Side-chain requirements for an antibody Fv against VNG_2274C

A protein surface that interleaves arginines and glutamates with aromatic and aliphatic side chains poses a double problem: a binder must cover the nonpolar patches without stranding the charges between them. The largely helical site considered here, on the UPF0213 protein VNG_2274C, is such a surface. All structures were computed, and every effect on binding described below is a prediction rather than a measurement.

The target sequence was: MHHVYVIECSDGTYYTGYTTDVQRRVAEHNAGDGAKYTRGRTPVTLRHTESFDSKSEAMRREYRIKQLSRAQKEALF

The starting Fv was: VH: EVKLEESGGGLVQPGGSMKLSCVASGFTDEKYIINWVRQSPEKGLEWVAEILVLDEEDVTYYAESVKGRFTISSDKSKRSVYLQMNNLRAEDTGIYFCSLDLLLILYWGQGTLVTVSS VL: QAVVTQESALTTSPGETVTLTCRSSTGAVGLRLEANWVQEKPDHLFTGLIGGFTNRAPGVPARFSGSLIGDKAALTITGAQTDDEAIYFCALQGIRNPVFGGGTKLTVL

The predicted pose of the binder on its target:
């Protein structure tokens, strides 16, 4: 399974990513082993996930969610 | 100002091949989506193929009606996208547009006519 | 697989407000099934108006607005002008490629 997720960082900003294991990836972010953006912005909280049978669908959706405004992302939650 | 320019259309016999080009300019983003969409009187607007241009790899998608016959590709340095069309059929006749999906907005070129006829 | 349905034709008058709608056979329109609105004028001149439901393309007049009404996407033209006579297509997408409706012919008399 392929997942796109949105997390809220400690400063109230959002980060969108791709993973095959959402729980593990959130734990990696919170341990400082996630993305450069989230380093120093922990703890992060999971706000949204979407699951896909193929990586290509997930990559397309990740790209599209990254284009959304803050308000549009919040409407997914 | 975003601009798209299609080229390469013309008349071709059934079973023939043709390559369309799309040059996209007026934006600086390195990641974007280009679609090929065709218009015919019988079917209206029909999505044909898409390329999602990314840093390390591009991802391509095809309508079932063209899968195995059409191939979409890109040249990032020229901001160009190509549609190689093989084994053309009469039902592939139409005006072919490239459409850029950037920041959720669709930008369109002028179209190039493809006629598949004996 | 999804069928995108639009009104085939609508008539309005200059200065009036008109709303065009778009729905999917397979689910409610929303941020997982996003709407784009595109105008076609003669000869095959396509202009993207709205994407992501509500985002107006650069240079598109403020009289064009996109919204959700119930389970449908809507394009509203507030104060229609004679130049707004055109065919308006809805495209719905989200996870997969866009699917286009049949278009609404808007006549402004």
């Amino acid at each position: 399974m392929h997942h796109v997720y949105v997390i809220e960082c400690s400063d109230g900003t959002y980060y969108t990513g791709y993973t095959t294991d959402v729980q593990r990836r959130v734990a990696e972010h919170n341990a400082g082993d996630g993305a450069k953006y989230t380093r120093g912005r922990t703890p992060v909280t999971l706000r949204h996930t979407e699951s896909f049978d193929s990586k290509s669908e997930a990559m397309r959706r990740e790209y599209r969610i990254k284009q959304l405004s803050r308000a549009q992302k919040e409407a997914l939650f | 100002e975003v601009k798209l320019e299609e080229s390469g259309g013309g008349l071709v016999q059934p079973g023939g091949s043709m390559k369309l080009s799309c040059v996209a300019s007026g934006f600086t983003d390195e990641k974007y989506i280009i679609n090929w969409v065709r218009q015919s009187p019988e079917k209206g607007l029909e999505w044909v193929a898409e390329i999602l241009v990314l840093d390390e790899e591009d991802v391509t998608y095809y309508a079932e009606s063209v899968k195995g016959r059409f191939t979409i590709s890109s040249d990032k340095s020229k901001r160009s996208v190509y549609l190689q069309m093989n084994n053309l059929r009469a039902e592939d006749t139409g005006i072919y547009f490239c459409s850029l999906d950037l920041l959720l907005i669709l930008y369109w070129g002028q179209g190039t006519l493809v006629t598949v006829s004996s | 697989q999804a069928v995108v349905t639009q009104e085939s034709a609508l008539t309005t008058s200059p200065g009036e407000t008109v709303t065009l709608t778009c729905r999917s056979s397979t689910g409610a329109v929303g941020l997982r099934l996003e709407a784009n609105w595109v105008q076609e004028k003669p000869d095959h001149l396509f202009t993207g108006l709205i994407g992501g439901f509500t985002n107006r393309a650069p240079g598109v007049p403020a009289r064009f607005s996109g919204s959700l009404i119930g389970d449908k996407a809507a394009l509203t033209i507030t104060g229609a002008q004679t130049d707004d006579e055109a065919i308006y297509f809805c495209a719905l997408q989200g996870i997969r490629n866009p699917v286009f409706g049949g278009g609404t012919k808007l006549t402004v008399l």

Numbering is sequential along each chain and follows no antibody scheme. Binder residues are marked HC (heavy chain) or LC (light chain), and unmarked residues belong to the target. Each mutant was made from and compared with the parent, the best design up to that point.

The first mutation was LC G52L, in CDR-L2, where the glycine backbone hydrogen-bonded to Q72. The calculation disfavored it. Leucine lay against L68 and Q72, but the hydrogen bond was gone, suggesting that a close backbone approach was worth more than added nonpolar contact.

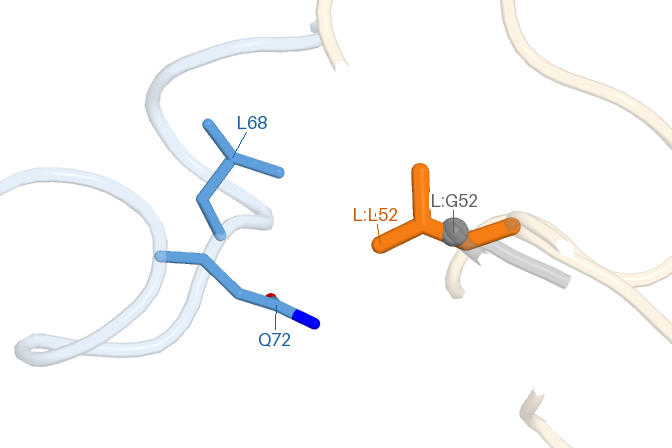
LC G52L beside L68 and Q72, with the old side chain in gray, the new one in orange and target residues in blue. Here and below, any dashes link polar atoms that lie close in one sampled model; only those that persist from model to model count as bonds in the text.

HC I33V shortened a CDR-H1 side chain that rested on Y63. This mutant was disfavored. Valine still reached Y63, although LC Q93 lost its hydrogen bond to R60. The smaller residue may have filled this part of the interface less well.

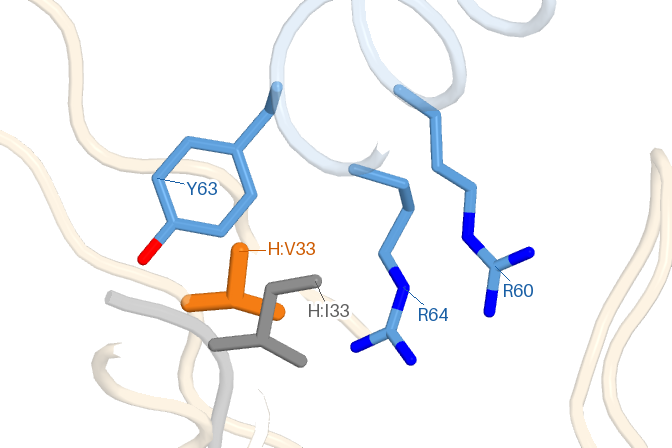
HC I33V with R60, Y63 and R64.

In CDR-L3, LC P98M replaced a proline that only grazed R60. The calculation favored the mutant, which became the parent. Methionine made no persistent target contact, while the backbone hydrogen bond to R60 shifted from LC R96 to LC I95. The benefit was probably indirect, perhaps a resettling of the loop once the proline ring was removed.

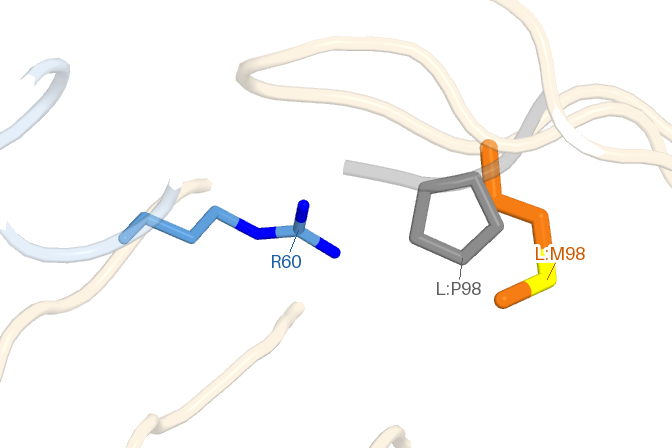
LC P98M near R60.

The next mutant combined HC D101L/L103M with LC R32P/F53Y. HC D101 formed a salt bridge with R64 and LC R32 another with E50, whereas HC L103 brushed Q67 and LC F53 had no lasting contact. The combination was disfavored. Both salt bridges disappeared, although LC P32 still touched E50 and its backbone bonded to R61. Lost charge pairing is a plausible cause, but no single mutation could be blamed.

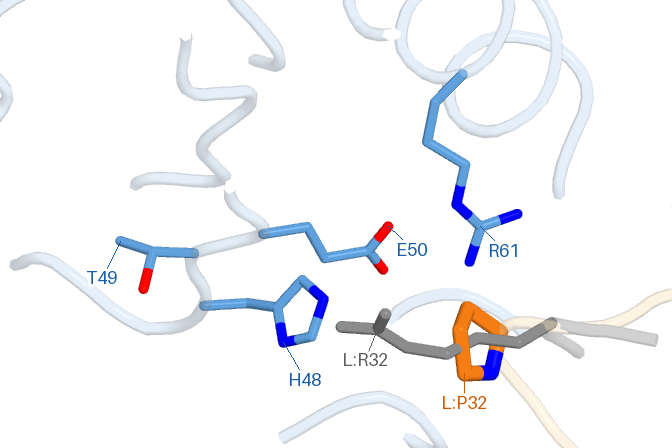
LC R32P with H48, T49, E50 and R61.

HC L52Q altered a CDR-H2 leucine that lay against both R60 and Y63. It was strongly disfavored by the calculation. Glutamine kept only the R60 contact, and HC L54 moved onto both target residues. A polar amide was presumably a poor substitute for leucine against the tyrosine ring.

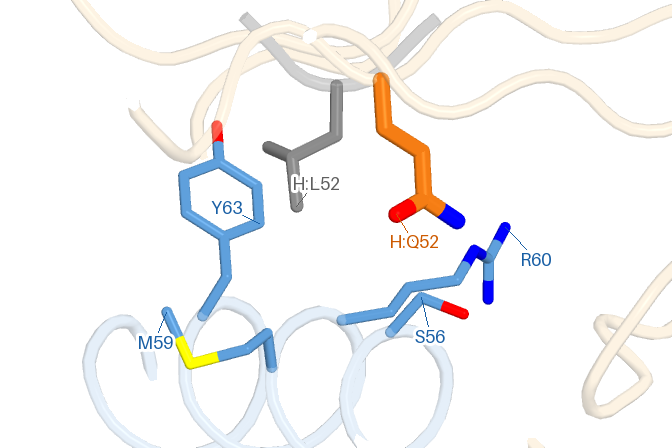
HC L52Q with S56, M59, R60 and Y63.

Further along that loop, HC V59P changed a valine in contact with S56. The calculation was indifferent, and the parent was kept. Proline touched M59 instead, HC E57 paired with K55, and the bond from LC I95 to R60 was lost, so gains and losses may have cancelled.

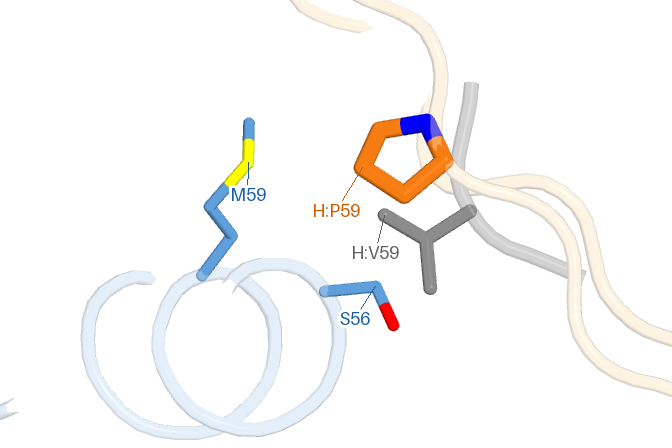
HC V59P with S56 and M59.

HC I33W/E57Y was then joined with LC R32K/I95H. In the parent, HC I33 touched Y63, HC E57 skimmed M59, LC R32 paired with E50, and LC I95 contacted F52, E57 and R60. This mutant was neither favored nor disfavored. HC W33 spanned R60, Y63 and R64, and HC Y57 hydrogen-bonded to S56, but LC K32 formed no salt bridge and LC H95 lost E57. The wider aromatic coverage possibly offset those losses.

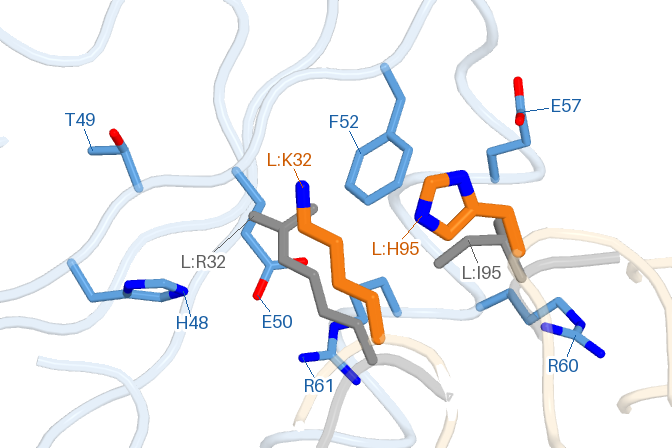
LC R32K/I95H with H48, T49, E50, F52, E57, R60 and R61.

HC L52P returned to the leucine spanning R60 and Y63. The calculation disfavored it by a large margin. Like glutamine, proline retained R60 and ceded Y63 to HC L54. Because a polar and a nonpolar replacement fared alike, leucine's reach to the ring seemed to matter, and hydrophobicity alone appeared insufficient.

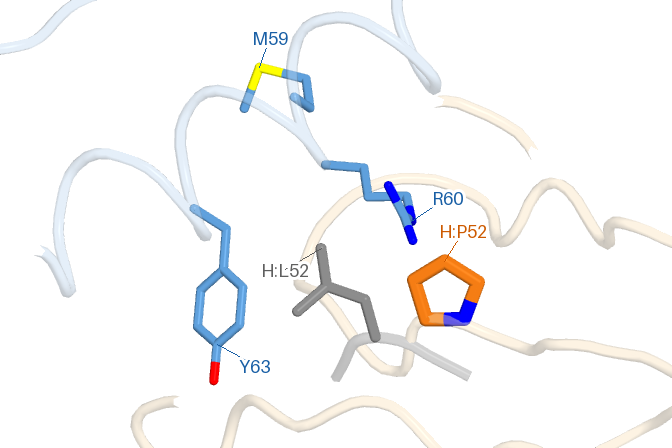
HC L52P with M59, R60 and Y63.

HC D101N removed the charge from the CDR-H3 aspartate that paired with R64, while preserving its shape. It was heavily disfavored. Asparagine made only glancing contact with Y63 and R64, so in this parent the salt bridge was apparently lost with no polar bond to replace it.

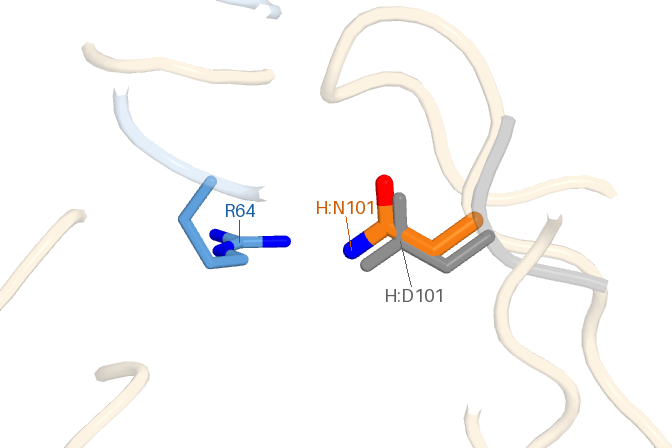
HC D101N beside R64.

HC I33M exchanged the branched residue on Y63 for a longer, flexible one. The mutant was favored and carried forward. Methionine reached R60 as well as Y63, and LC Q93 regained contact with R64. Taken with the valine result, this suggested that the position rewarded nonpolar reach.

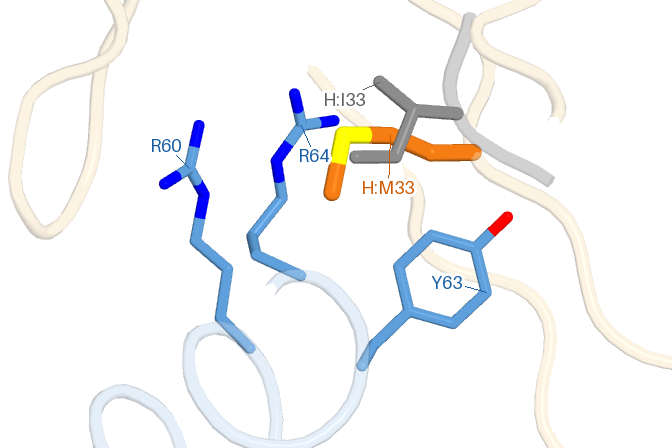
HC I33M with R60, Y63 and R64.

The following mutant carried HC L102R and LC T54N/Q93T/I95R. HC L102 had no stable contact, LC T54 grazed Q72, LC Q93 hydrogen-bonded to R60 and touched R64, and LC I95 lay against F52 and E57 with its backbone bonded to R60. The calculation favored the set, and all four mutations entered the parent. LC R95 kept F52 and R60 while adding a salt bridge to E57 and a hydrogen bond to the S51 backbone, and LC N54 bonded to Q72. HC R102 and LC T93 hardly met the target. The new polar bonds probably helped, although no mutation was tested alone.

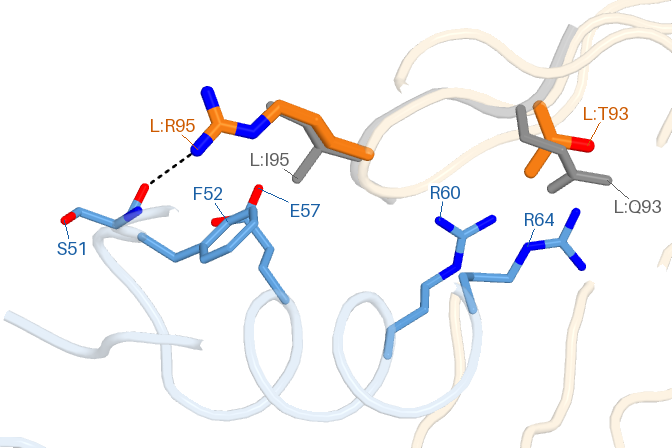
LC Q93T/I95R with S51, F52, E57, R60 and R64.

LC E34P replaced a CDR-L1 glutamate that formed salt bridges with both R61 and R64. This change was disfavored. Proline had no sustained target contact, and LC G52 lost its bond to Q72. Depriving two arginines of a shared counter-charge was the likely cost, though proline may also have disturbed the backbone.

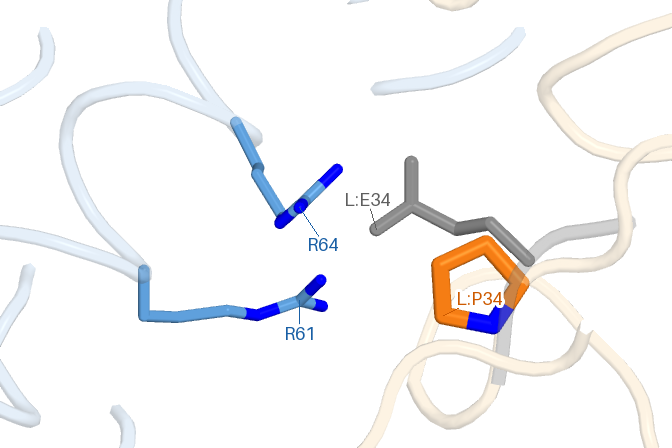
LC E34P with R61 and R64.

HC K31W enlarged a CDR-H1 residue that just brushed Y63. The calculation showed no preference. Tryptophan settled against Y63, but LC R95 lost its bond to S51, and the extra aromatic contact brought no net gain.

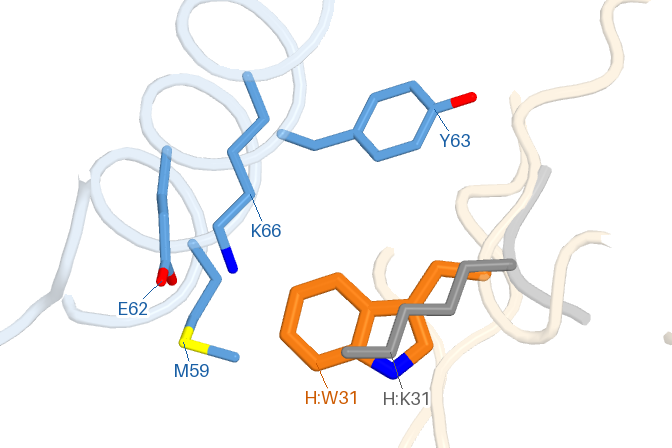
HC K31W with M59, E62, Y63 and K66.

LC N55S shortened a CDR-L2 side chain hydrogen-bonded to Q72. The mutant came out level with the parent. Serine made the same bond, so either small polar group seemed adequate.

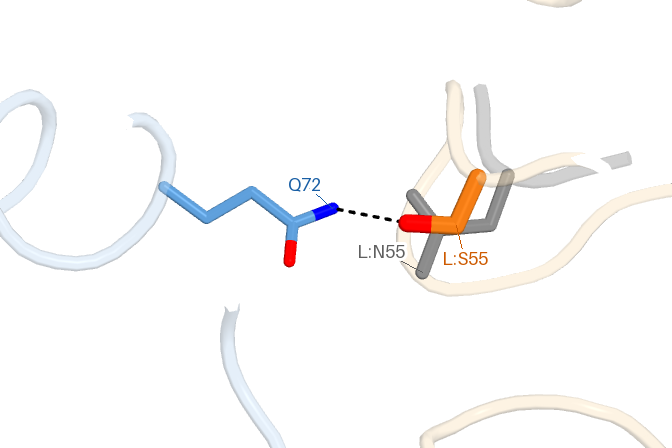
LC N55S beside Q72.

HC Y32W exchanged aromatic residues at a CDR-H1 position in marginal contact with Y63. The predicted effect was neutral. Tryptophan remained just as peripheral, which probably left its larger ring little to contribute.

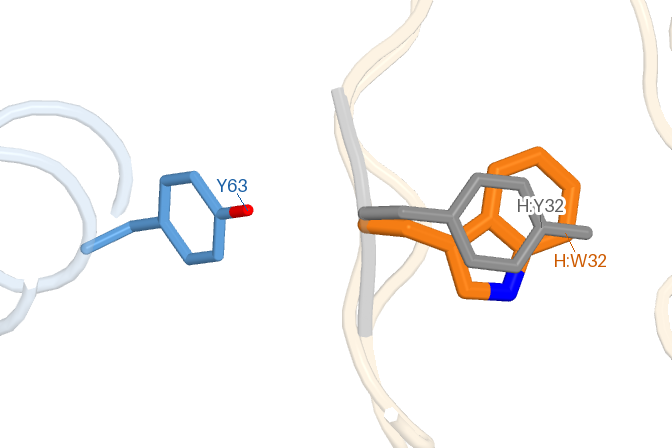
HC Y32W near Y63.

In CDR-H3, HC L104M replaced a leucine lying against Q67 and L68. The calculation favored neither version. Methionine kept both contacts and added R64, while the bond from LC R95 to S51 lapsed. Either aliphatic side chain appeared to suit this patch.

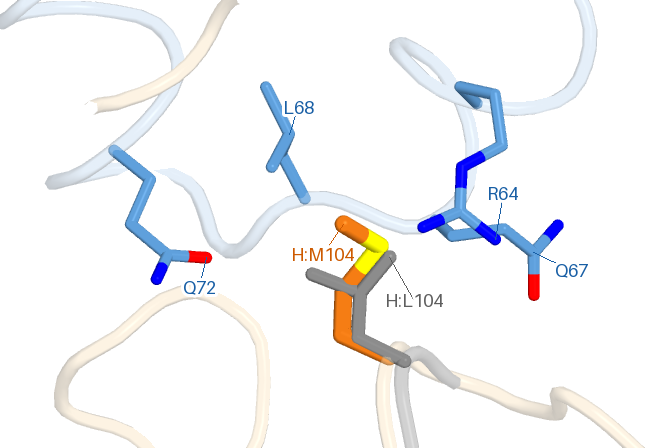
HC L104M with R64, Q67, L68 and Q72.

HC D101N was then made in the current parent, where the aspartate still paired with R64. This time the calculation registered essentially no change, and the parent stood. Asparagine now hydrogen-bonded to R64, and LC T93 also touched that arginine. The need for a charge thus seemed to depend on whether the surrounding interface allowed a neutral group to engage R64.

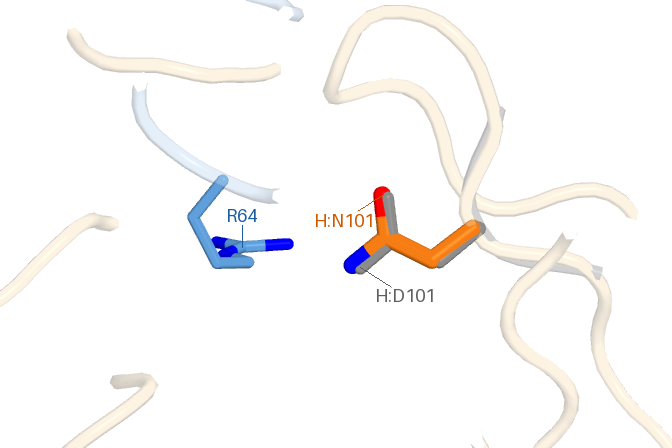
HC D101N beside R64 in the later parent.

The best design overall carried HC I33M/L102R and LC T54N/Q93T/I95R/P98M. The calculation strongly favored it over the starting Fv, and its interface was predicted with confidence.

Its sequence was: VH: EVKLEESGGGLVQPGGSMKLSCVASGFTDEKYMINWVRQSPEKGLEWVAEILVLDEEDVTYYAESVKGRFTISSDKSKRSVYLQMNNLRAEDTGIYFCSLDRLLILYWGQGTLVTVSS VL: QAVVTQESALTTSPGETVTLTCRSSTGAVGLRLEANWVQEKPDHLFTGLIGGFNNRAPGVPARFSGSLIGDKAALTITGAQTDDEAIYFCALTGRRNMVFGGGTKLTVL

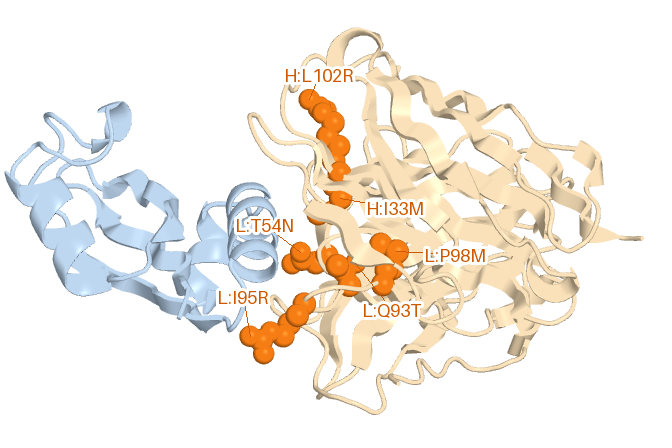
The final complex, with the target in pale blue, the binder in pale orange and side chains that differ from the start as orange spheres.

The predictions favor a binder that answers the target's arginines with carboxylates: HC E50 for R60, LC E34 for R61 and R64, and HC D101 for R64, where asparagine served only when it kept a hydrogen bond. Beside them, Y63 calls for nonpolar side chains with enough reach, leucine at HC 52 and methionine at HC 33, while Q67 and L68 accept leucine or methionine at HC 104. Q72 suits glycine at LC 52 and small polar residues at LC 54 and 55. Arginines at LC 32 and 95 complement E50 and E57, although their separate contributions were not isolated. The changes to avoid are shortening or polarizing the residues that cover Y63, crowding Q72 with leucine at LC 52, and leaving R61 or R64 without a polar partner. Larger aromatic residues at HC 31 and 32 offer no predicted advantage.